Mutations in a nanobody modelled against a Sphingomonadales target

The target was the twin-arginine translocation pathway signal protein from Sphingomonadales.

Target sequence: MWRRDIAGIADFGVHSSVPRFHFANIEAGTVKSFLVAHGTGSDPEHDGWLNDFSNVPGSNATSRGAYVTYEWYKGKYGTSIRLGGLDDDNSNALPRYIVAHPAEYATKAHVEKWGRLGRSNGCFAMDPADFNEALWHLSGGRLLYADKLGIG

Starting nanobody, numbered sequentially along the chain: QVQLVESGGGLVQAGGSLRLSCTASGRTFRILSMAWFRQAPGKERDRVSAINWITGETWYHDSVKGRFTISRDNAKNTVYLQMNSLKPEDTAVYYCAAVARDLSNPSVVRQYWGQGTQVTVSS

The two are predicted to dock like this:
Amino acid sequence: MWRRDIAGIADFGVHSSVPRFHFANIEAGTVKSFLVAHGTGSDPEHDGWLNDFSNVPGSNATSRGAYVTYEWYKGKYGTSIRLGGLDDDNSNALPRYIVAHPAEYATKAHVEKWGRLGRSNGCFAMDPADFNEALWHLSGGRLLYADKLGIG
Amino acid sequence: QVQLVESGGGLVQAGGSLRLSCTASGRTFRILSMAWFRQAPGKERDRVSAINWITGETWYHDSVKGRFTISRDNAKNTVYLQMNSLKPEDTAVYYCAAVARDLSNPSVVRQYWGQGTQVTVSS
């Protein structure tokens, strides 16, 4: 699963309240894991377990597959990273404006109150406390992989 | 550390019913969510039903809606799955999953799995 060119792995087979976005330091042999939300279209009943992925524009669902990271930009939620889809299952990521970004509904405090994260419109929304570190892993031309993997 | 113990599986004829139970035990934890998954031979493990321990909200896979009911006993840290109108397609190993916060180290939330219980529905 881990490859030298993969910066991050999002395991959407795990409940949203568990750190499930994994970033490897291959030289050090370590993994850091952070919270990441999924889209409303992937969990319409909002129980924190992702049901389905979708590539359909307007679905507000998370898409599975490999992504390449593009440039940072200043967005509504702060510094964000644009994502391009590399598979048929996520080929609409750029035209759907799928990005990685910080969000208050993706925080540990939100989990404490609700037992799960909030949901995005399909973006990889993360705890602001973790996002600056994630930016280093996801900077320009890196690979991100998302699926139901069960790696914990 | 949380341990999950399932019970209630077995052999039943189509149209019959079974009730699965799963109890979470261990030291100083709080459950956030519990769920039932199943895995048929040669297939991937699929989520059947789930319950948010904080809000009480439930979820059901479309293939089991109207036939299966998830419920809980908060005092016993136990989740139940009432399975009615069983079909041969429901044959699988059923696994309990729990998401729990460590109250001794509240930044730690983990997902745990039970060992599974076999459900076999004969035609």
């Amino acid at each position: 699963m881990w490859r030298r060119d993969i910066a991050g792995i999002a395991d959407f087979g795990v409940h949203s309240s568990v750190p499930r976005f994994h970033f490897a330091n291959i030289e050090a042999g370590t993994v850091k894991s952070f919270l990441v939300a999924h889209g409303t279209g992937s969990d319409p009943e909002h129980d924190g377990w992702l049901n389905d992925f979708s590539n359909v524009p307007g679905s507000n669902a998370t898409s599975r597959g490999a992504y390449v990271t593009y440039e940072w930009y200043k967005g509504k939620y702060g510094t964000s990273i644009r994502l391009g889809g590399l598979d048929d299952d996520n080929s609409n990521a750029l035209p759907r404006y799928i990005v990685a970004h910080p969000a208050e509904y993706a925080t540990k405090a939100h989990v404490e109150k609700w037992g799960r994260l909030g949901r995005s419109n399909g973006c990889f929304a993360m705890d602001p406390a973790d996002f600056n570190e994630a930016l280093w892993h996801l900077s320009g031309g890196r690979l991100l992989y998302a699926d139901k993997l069960g790696i914990g | 550390q949380v341990q999950l113990v399932e019970s209630g599986g077995g052999l039943v004829q189509a149209g019959g019913s079974l009730r699965l139970s799963c109890t979470a035990s261990g030291r100083t934890f709080r459950i956030l969510s519990m769920a039932w998954f199943r895995q048929a031979p040669g297939k991937e493990r699929d989520r059947v039903s789930a319950i948010n321990w904080i809000t009480g909200e439930t979820w059901y896979h479309d293939s089991v809606k109207g036939r299966f009911t998830i419920s809980r006993d908060n005092a016993k840290n136990t989740v139940y799955l009432q399975m009615n109108s069983l079909k041969p397609e429901d044959t699988a190993v059923y696994y309990c999953a729990a998401v729990a916060r460590d109250l001794s180290n509240p930044s730690v939330v983990r997902q745990y799995w039970g060992q599974g219980t076999q459900v076999t529905v004969s035609s």

All structures and binding effects were computed, and experiments might show something different.

The first design carried Ser33Val in CDR1, where the serine lay against target His15 and hydrogen-bonded to target Trp49. Predicted affinity was far lower than for the starting nanobody, which remained the baseline. The complex could not be modelled reliably. Losing the hydroxyl may have mattered in this sequence context, but the cause was unresolved.

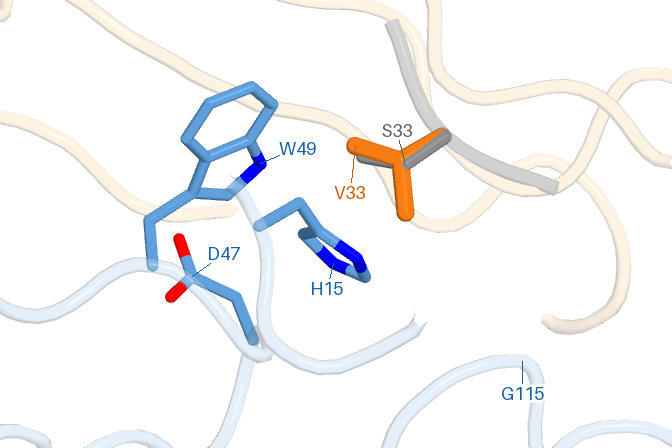
Ser33Val overlaid on the baseline pose near target His15 and Trp49, with the old side chain gray, the new one orange and target residues blue. Only one of the repeated predictions is pictured each time, with dashes for its possible hydrogen bonds; the text counts only contacts that most of the models share.

Arg101Leu replaced a CDR3 arginine that grazed target Lys108, Val111 and Glu112. The mutation was computed to be highly unfavorable and gave no dependable binding geometry. A positive charge near Glu112 may have been worth more than these light contacts suggested.

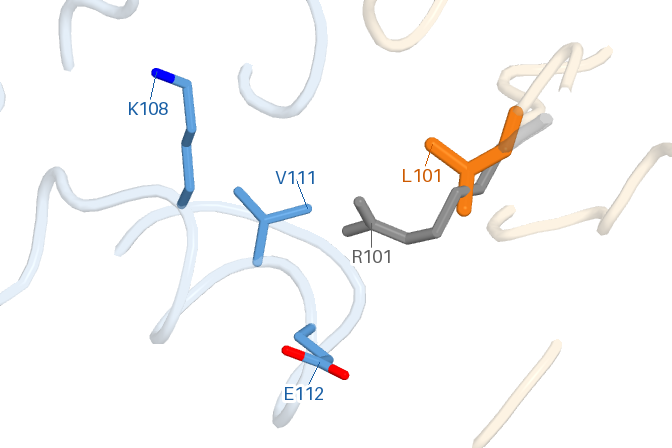
Arg101Leu overlaid on the baseline pose near target Lys108, Val111 and Glu112.

Also in CDR3, Arg110Trp changed a residue in marginal contact with target Val18. This design was far inferior by the score, and its placement on the target was uncertain. So minor a contact did not explain the loss, although a rigid indole might have disturbed the loop.

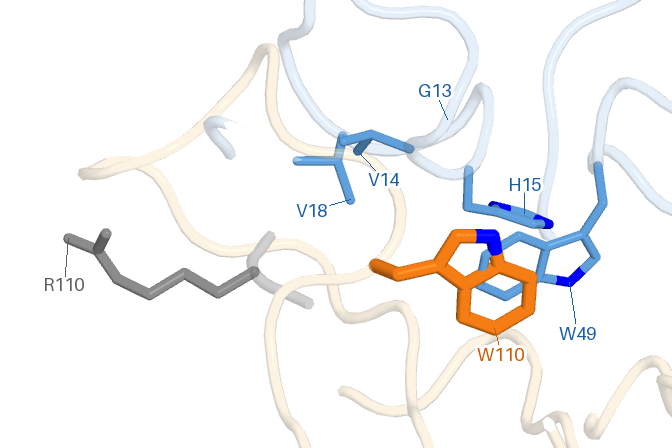
Arg110Trp overlaid on the baseline pose near target Val14, His15 and Val18.

Ala97Lys altered the base of CDR3, where the alanine just reached target Trp49. It was expected to reduce affinity sharply, and no reliable complex emerged. A long, charged side chain probably could not be accommodated in the space beside the tryptophan.

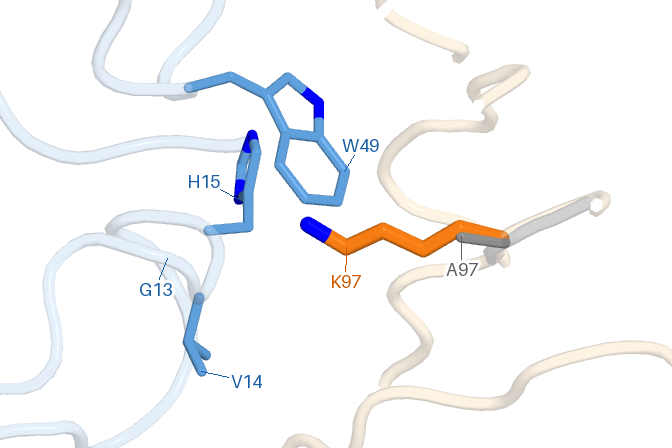
Ala97Lys overlaid on the baseline pose near target His15 and Trp49.

In CDR2, Ile54Val shortened a side chain that rested on target Trp114 and Gly115. Predicted affinity was higher, and this design became the baseline. Valine kept the same contacts, suggesting that a smaller β-branched residue was sufficient and perhaps fitted more easily at the end of the target helix.

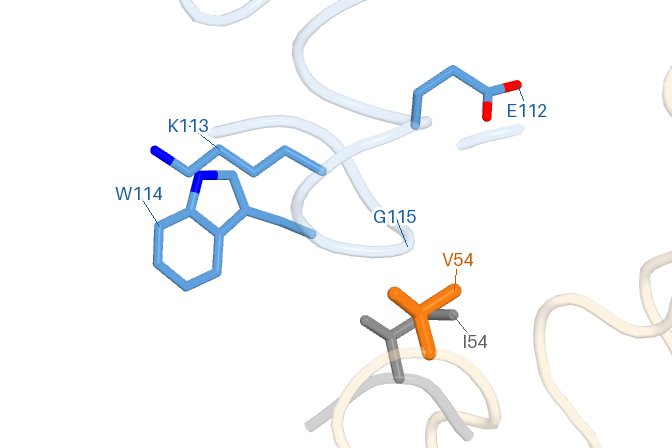
Ile54Val beside target Trp114 and Gly115.

Trp53Phe changed the neighboring CDR2 residue, which had no persistent contact with the target. The mutation was computed to be favorable and was carried forward. Phenylalanine made no lasting contact either, so any benefit was presumably indirect, perhaps through the shape of the loop.

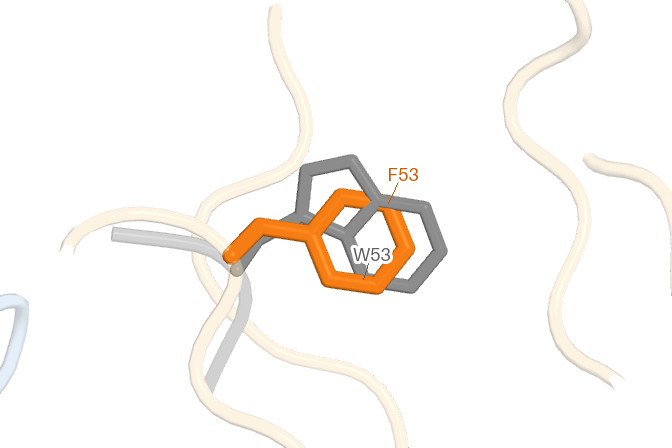
Trp53Phe, with no target residue close enough to be drawn.

The next design combined Ser33His+Ser104Leu. In the current baseline, Ser33 only brushed target His15 and Trp49, and Ser104 in CDR3 had no stable partner on the target. The pair was inferior by the score and was not kept. His33 lay against both target residues and hydrogen-bonded to them, while Leu104 stayed uninvolved and binder Val99 lost its contact with Trp49. The imidazole may have gained its contacts at the expense of Val99, though the two mutations were not separated.

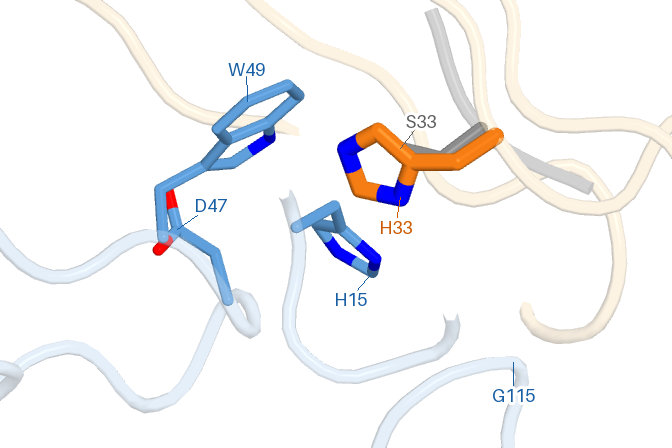
Ser33His near target His15 and Trp49.

Leu32Ala+Val99Pro changed a CDR1 leucine that lightly touched target Ser17 and Val111, and a CDR3 valine that sat against target His15, Val18 and Trp49. Predicted affinity fell steeply. Ala32 met target Gly115, Pro99 kept the valine's partners, and binder Ser33 engaged His15 and Trp49 more closely, but binder Lys65 lost its salt bridge to target Glu45. That loss, or the constraint proline places on the backbone, might have contributed; neither mutation could be blamed individually.

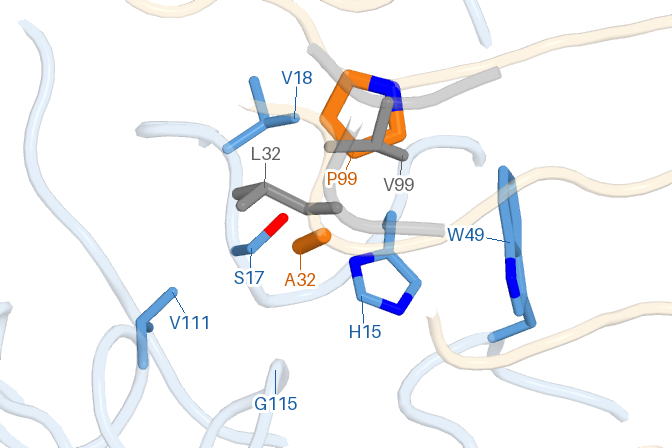
Leu32Ala+Val99Pro among target His15, Ser17, Val18, Trp49, Val111 and Gly115.

Ala97Trp+Ser107Glu altered the CDR3 alanine at the edge of target Trp49 and a CDR3 serine with no regular target contact. The design was far inferior by the score and could not be positioned with confidence. As with lysine, crowding at position 97 was plausible, although the added glutamate could also have been responsible.

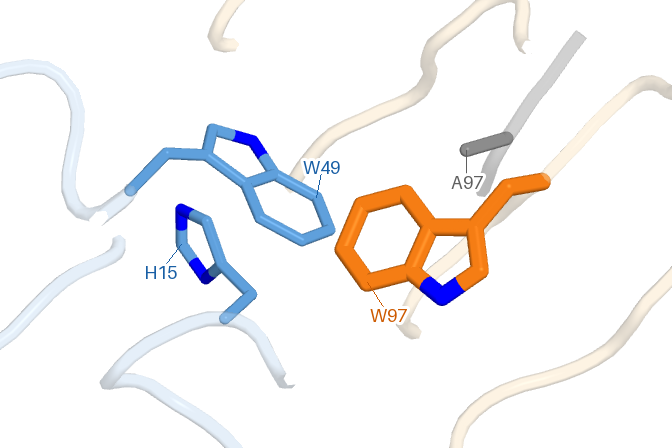
Ala97Trp near target His15 and Trp49.

In Asn52Leu+Val99Ser, the original CDR2 asparagine hydrogen-bonded to the backbone of target Trp114, and the valine contacted target His15, Val18 and Trp49. Together the mutations were expected to reduce affinity greatly, and the model settled on no trustworthy complex. Leucine could not supply the side-chain hydrogen bond and serine offered little nonpolar surface, so either might have undermined the interface.

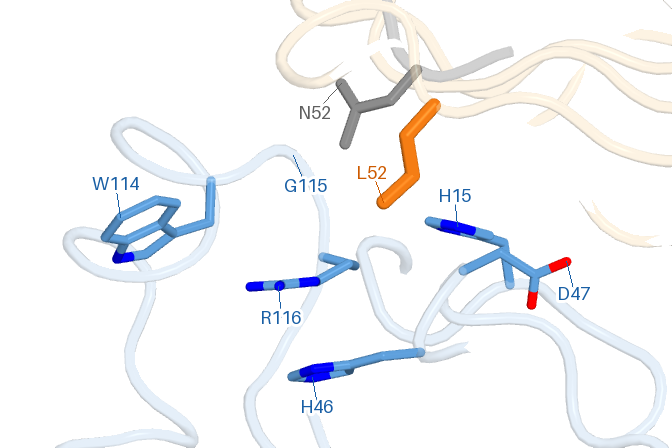
Asn52Leu near target Trp114, Gly115 and Arg116.

Val54Leu returned to the CDR2 residue lying on target Trp114 and Gly115. It was computed to be strongly unfavorable, so valine stayed. Leucine only skimmed target Val111, Glu112, Lys113 and Gly115, and neither it nor binder Thr55 held the contact with Trp114. Because isoleucine and valine both sat against that residue, branching close to the backbone appeared to matter more than hydrophobicity alone.

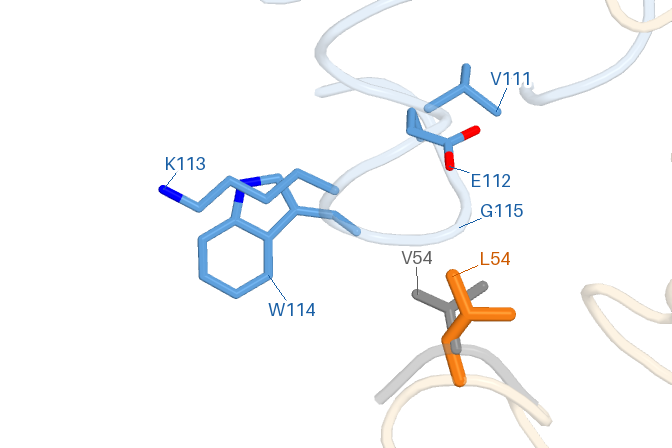
Val54Leu beside target residues Val111 through Gly115.

Leu32Tyr replaced the CDR1 leucine that made glancing contact with target Ser17 and Val111. The mutation was expected to enhance affinity and joined the baseline. Tyrosine lay against target Val111, Glu112 and Gly115 and hydrogen-bonded to Glu112. Binder Arg30 also gained a hydrogen bond to the Glu112 backbone, and binder Ser33 closed on target His15. A broad ring with a polar tip probably suited this partly nonpolar, partly acidic stretch of helix.

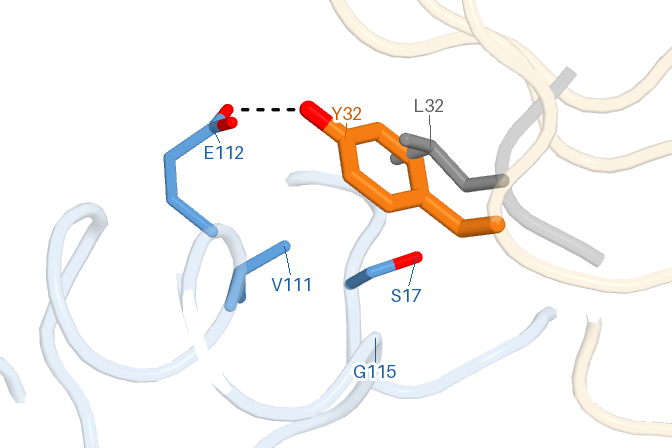
Leu32Tyr near target Val111, Glu112 and Gly115.

Tyr32Arg exchanged that ring, with its contacts to target Val111, Glu112 and Gly115, for a flexible cation. Predicted affinity was lower, and tyrosine was retained. Arg32 formed a salt bridge with Glu112 and a hydrogen bond to the Val111 backbone, but binder Arg30 lost both its salt bridge and its backbone hydrogen bond to Glu112. Binder Ser33 also left target His15. The new arginine seemed to take over an existing charge pair while giving up the ring's packing, and gains elsewhere, including a salt bridge from binder Glu44 to target Arg64, did not compensate.

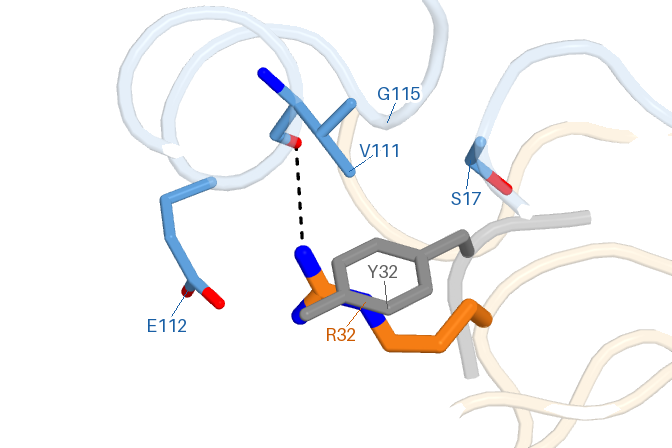
Tyr32Arg near target Val111, Glu112 and Gly115.

Arg30Lys+Ser33Val changed two CDR1 residues: the arginine that bound target Glu112 through both charge and backbone, and the serine resting on target His15. This design was superior by the score and became the baseline. Lys30 kept the salt bridge without the backbone hydrogen bond, and Val33 lay against target Trp49. Binder Glu57 gained a salt bridge to target Arg116, while binder Val109 lost contact with target Val18. Ser33Val alone had been highly unfavorable in the starting nanobody, so its effect probably depended on Lys30 or on the mutations adopted since. The gain could not be assigned to either member of the pair.

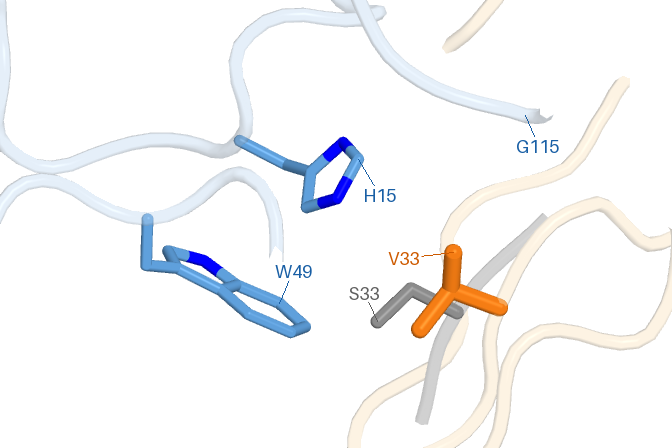
Ser33Val near target His15 and Trp49.

Val33Asp placed a carboxylate where the valine met target Trp49. Predicted affinity was much lower. Aspartate contacted and hydrogen-bonded to target His15 and Trp49, and binder Val109 regained target Val18, but binder Gln111 lost its hydrogen bond to Trp49. The cost of burying a charge probably outweighed the new bonds. As in the histidine design, extra polar contacts here did not bring a better result.

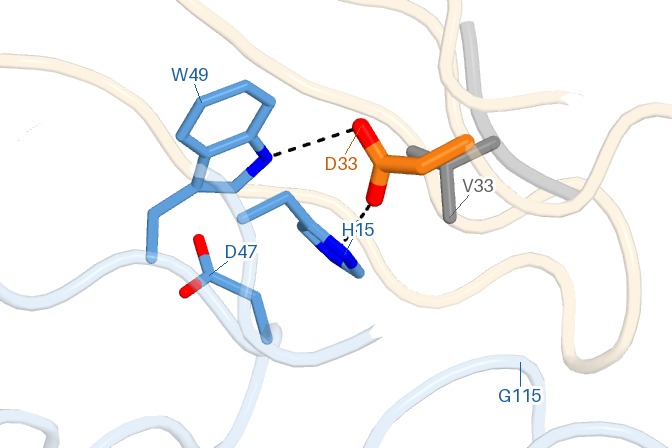
Val33Asp near target His15, Asp47 and Trp49.

Tyr32Leu restored the starting residue in place of the tyrosine that covered target Val111, Glu112 and Gly115. The reversion was computed to be very unfavorable and left the binding geometry uncertain. Earlier baselines had tolerated leucine, so the design with Lys30 and Val33 may have depended more heavily on the tyrosine.

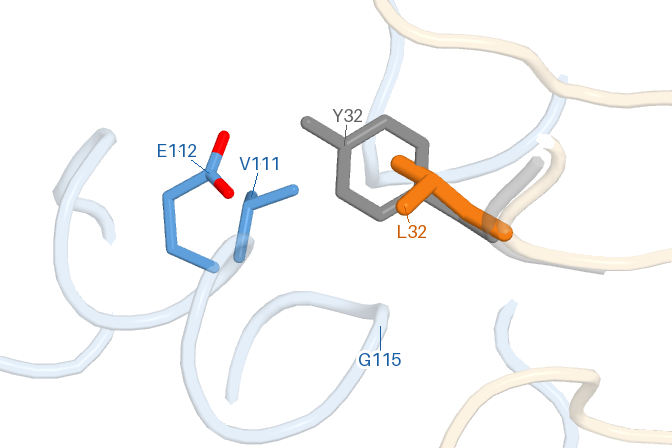
Tyr32Leu overlaid on the baseline pose near target Val111, Glu112 and Gly115.

Tyr32Thr substituted a short hydroxyl-bearing side chain for the tyrosine hydrogen-bonded to target Glu112. It was expected to reduce affinity and was set aside. Threonine made no sustained target contact, and the salt bridges from binder Lys30 to Glu112 and from binder Glu57 to target Arg116 disappeared. Binder Val99 lost target Trp49 and, along with binder Val109, gained target Val18. A hydroxyl without the ring's reach was apparently insufficient.

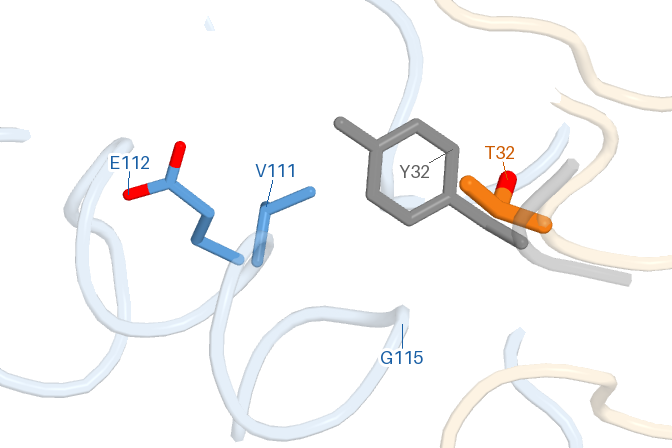
Tyr32Thr near target Val111, Glu112 and Gly115.

Tyr32Asn put a small amide in place of the same ring against target Val111, Glu112 and Gly115. The design was far inferior by the score. Asparagine only grazed target Ser17, Val111 and Gly115, and binder Lys30 again lost its salt bridge to Glu112, although binder Val109 regained target Val18. Short reach was the likely problem, but the contacts did not explain why asparagine fared worse than threonine.

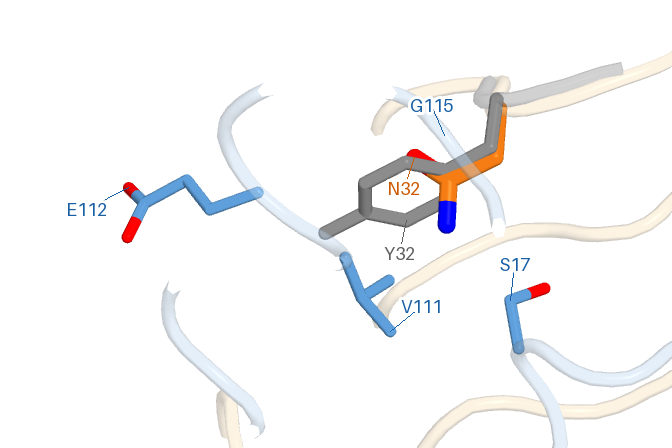
Tyr32Asn near target Ser17, Val111, Glu112 and Gly115.

The best design overall carried Arg30Lys+Leu32Tyr+Ser33Val+Trp53Phe+Ile54Val. Its interface was modelled with confidence, and its predicted affinity was far higher than that of the starting nanobody.

Final sequence: QVQLVESGGGLVQAGGSLRLSCTASGRTFKIYVMAWFRQAPGKERDRVSAINFVTGETWYHDSVKGRFTISRDNAKNTVYLQMNSLKPEDTAVYYCAAVARDLSNPSVVRQYWGQGTQVTVSS

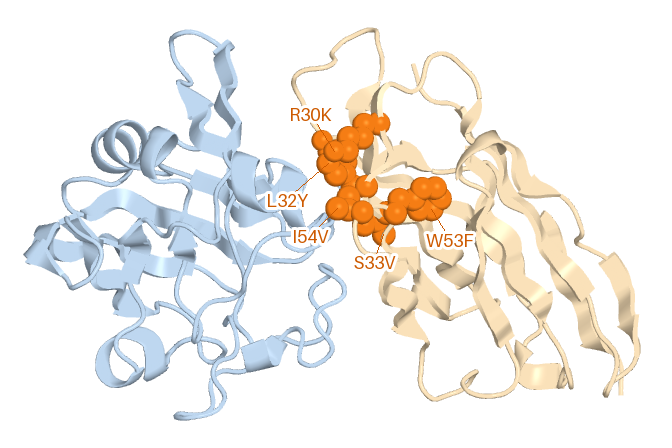
The final complex, with the target pale blue, the binder pale orange and side chains that differ from the start as orange spheres.

Overall, the predictions favored a binder that enclosed target Trp49 and gripped the target segment from Val111 to Arg116. Around Trp49, the binder used compact nonpolar residues at 33, 35 and 99, together with Phe37, Arg47 and Gln111, and a small alanine at 97. Valine at 33 was favorable only in the later background, with Lys30. At the target helix, the preferred binder residues were tyrosine at 32 for packing and hydrogen bonding, a short β-branched valine at 54, and the cations Lys30 and Arg101 facing target Glu112. Binder Asn52 supplied a hydrogen bond to the target Trp114 backbone, and phenylalanine was preferred to tryptophan at 53. Salt bridges from binder Arg47, Lys65 and Glu57 to target Asp47, Glu45 and Arg116, respectively, completed the interface, though these positions were never mutated.

The predictions disfavored aspartate at binder position 33, lysine at 97, leucine at 54 or 101, tryptophan at 110, and every tested replacement of Tyr32. Histidine at 33, tryptophan at 97 and changes to Asn52 or Val99 were unfavorable only as parts of pairs, so the evidence against them was weaker. New hydrogen bonds and salt bridges were not enough when they came at the cost of contacts already in place.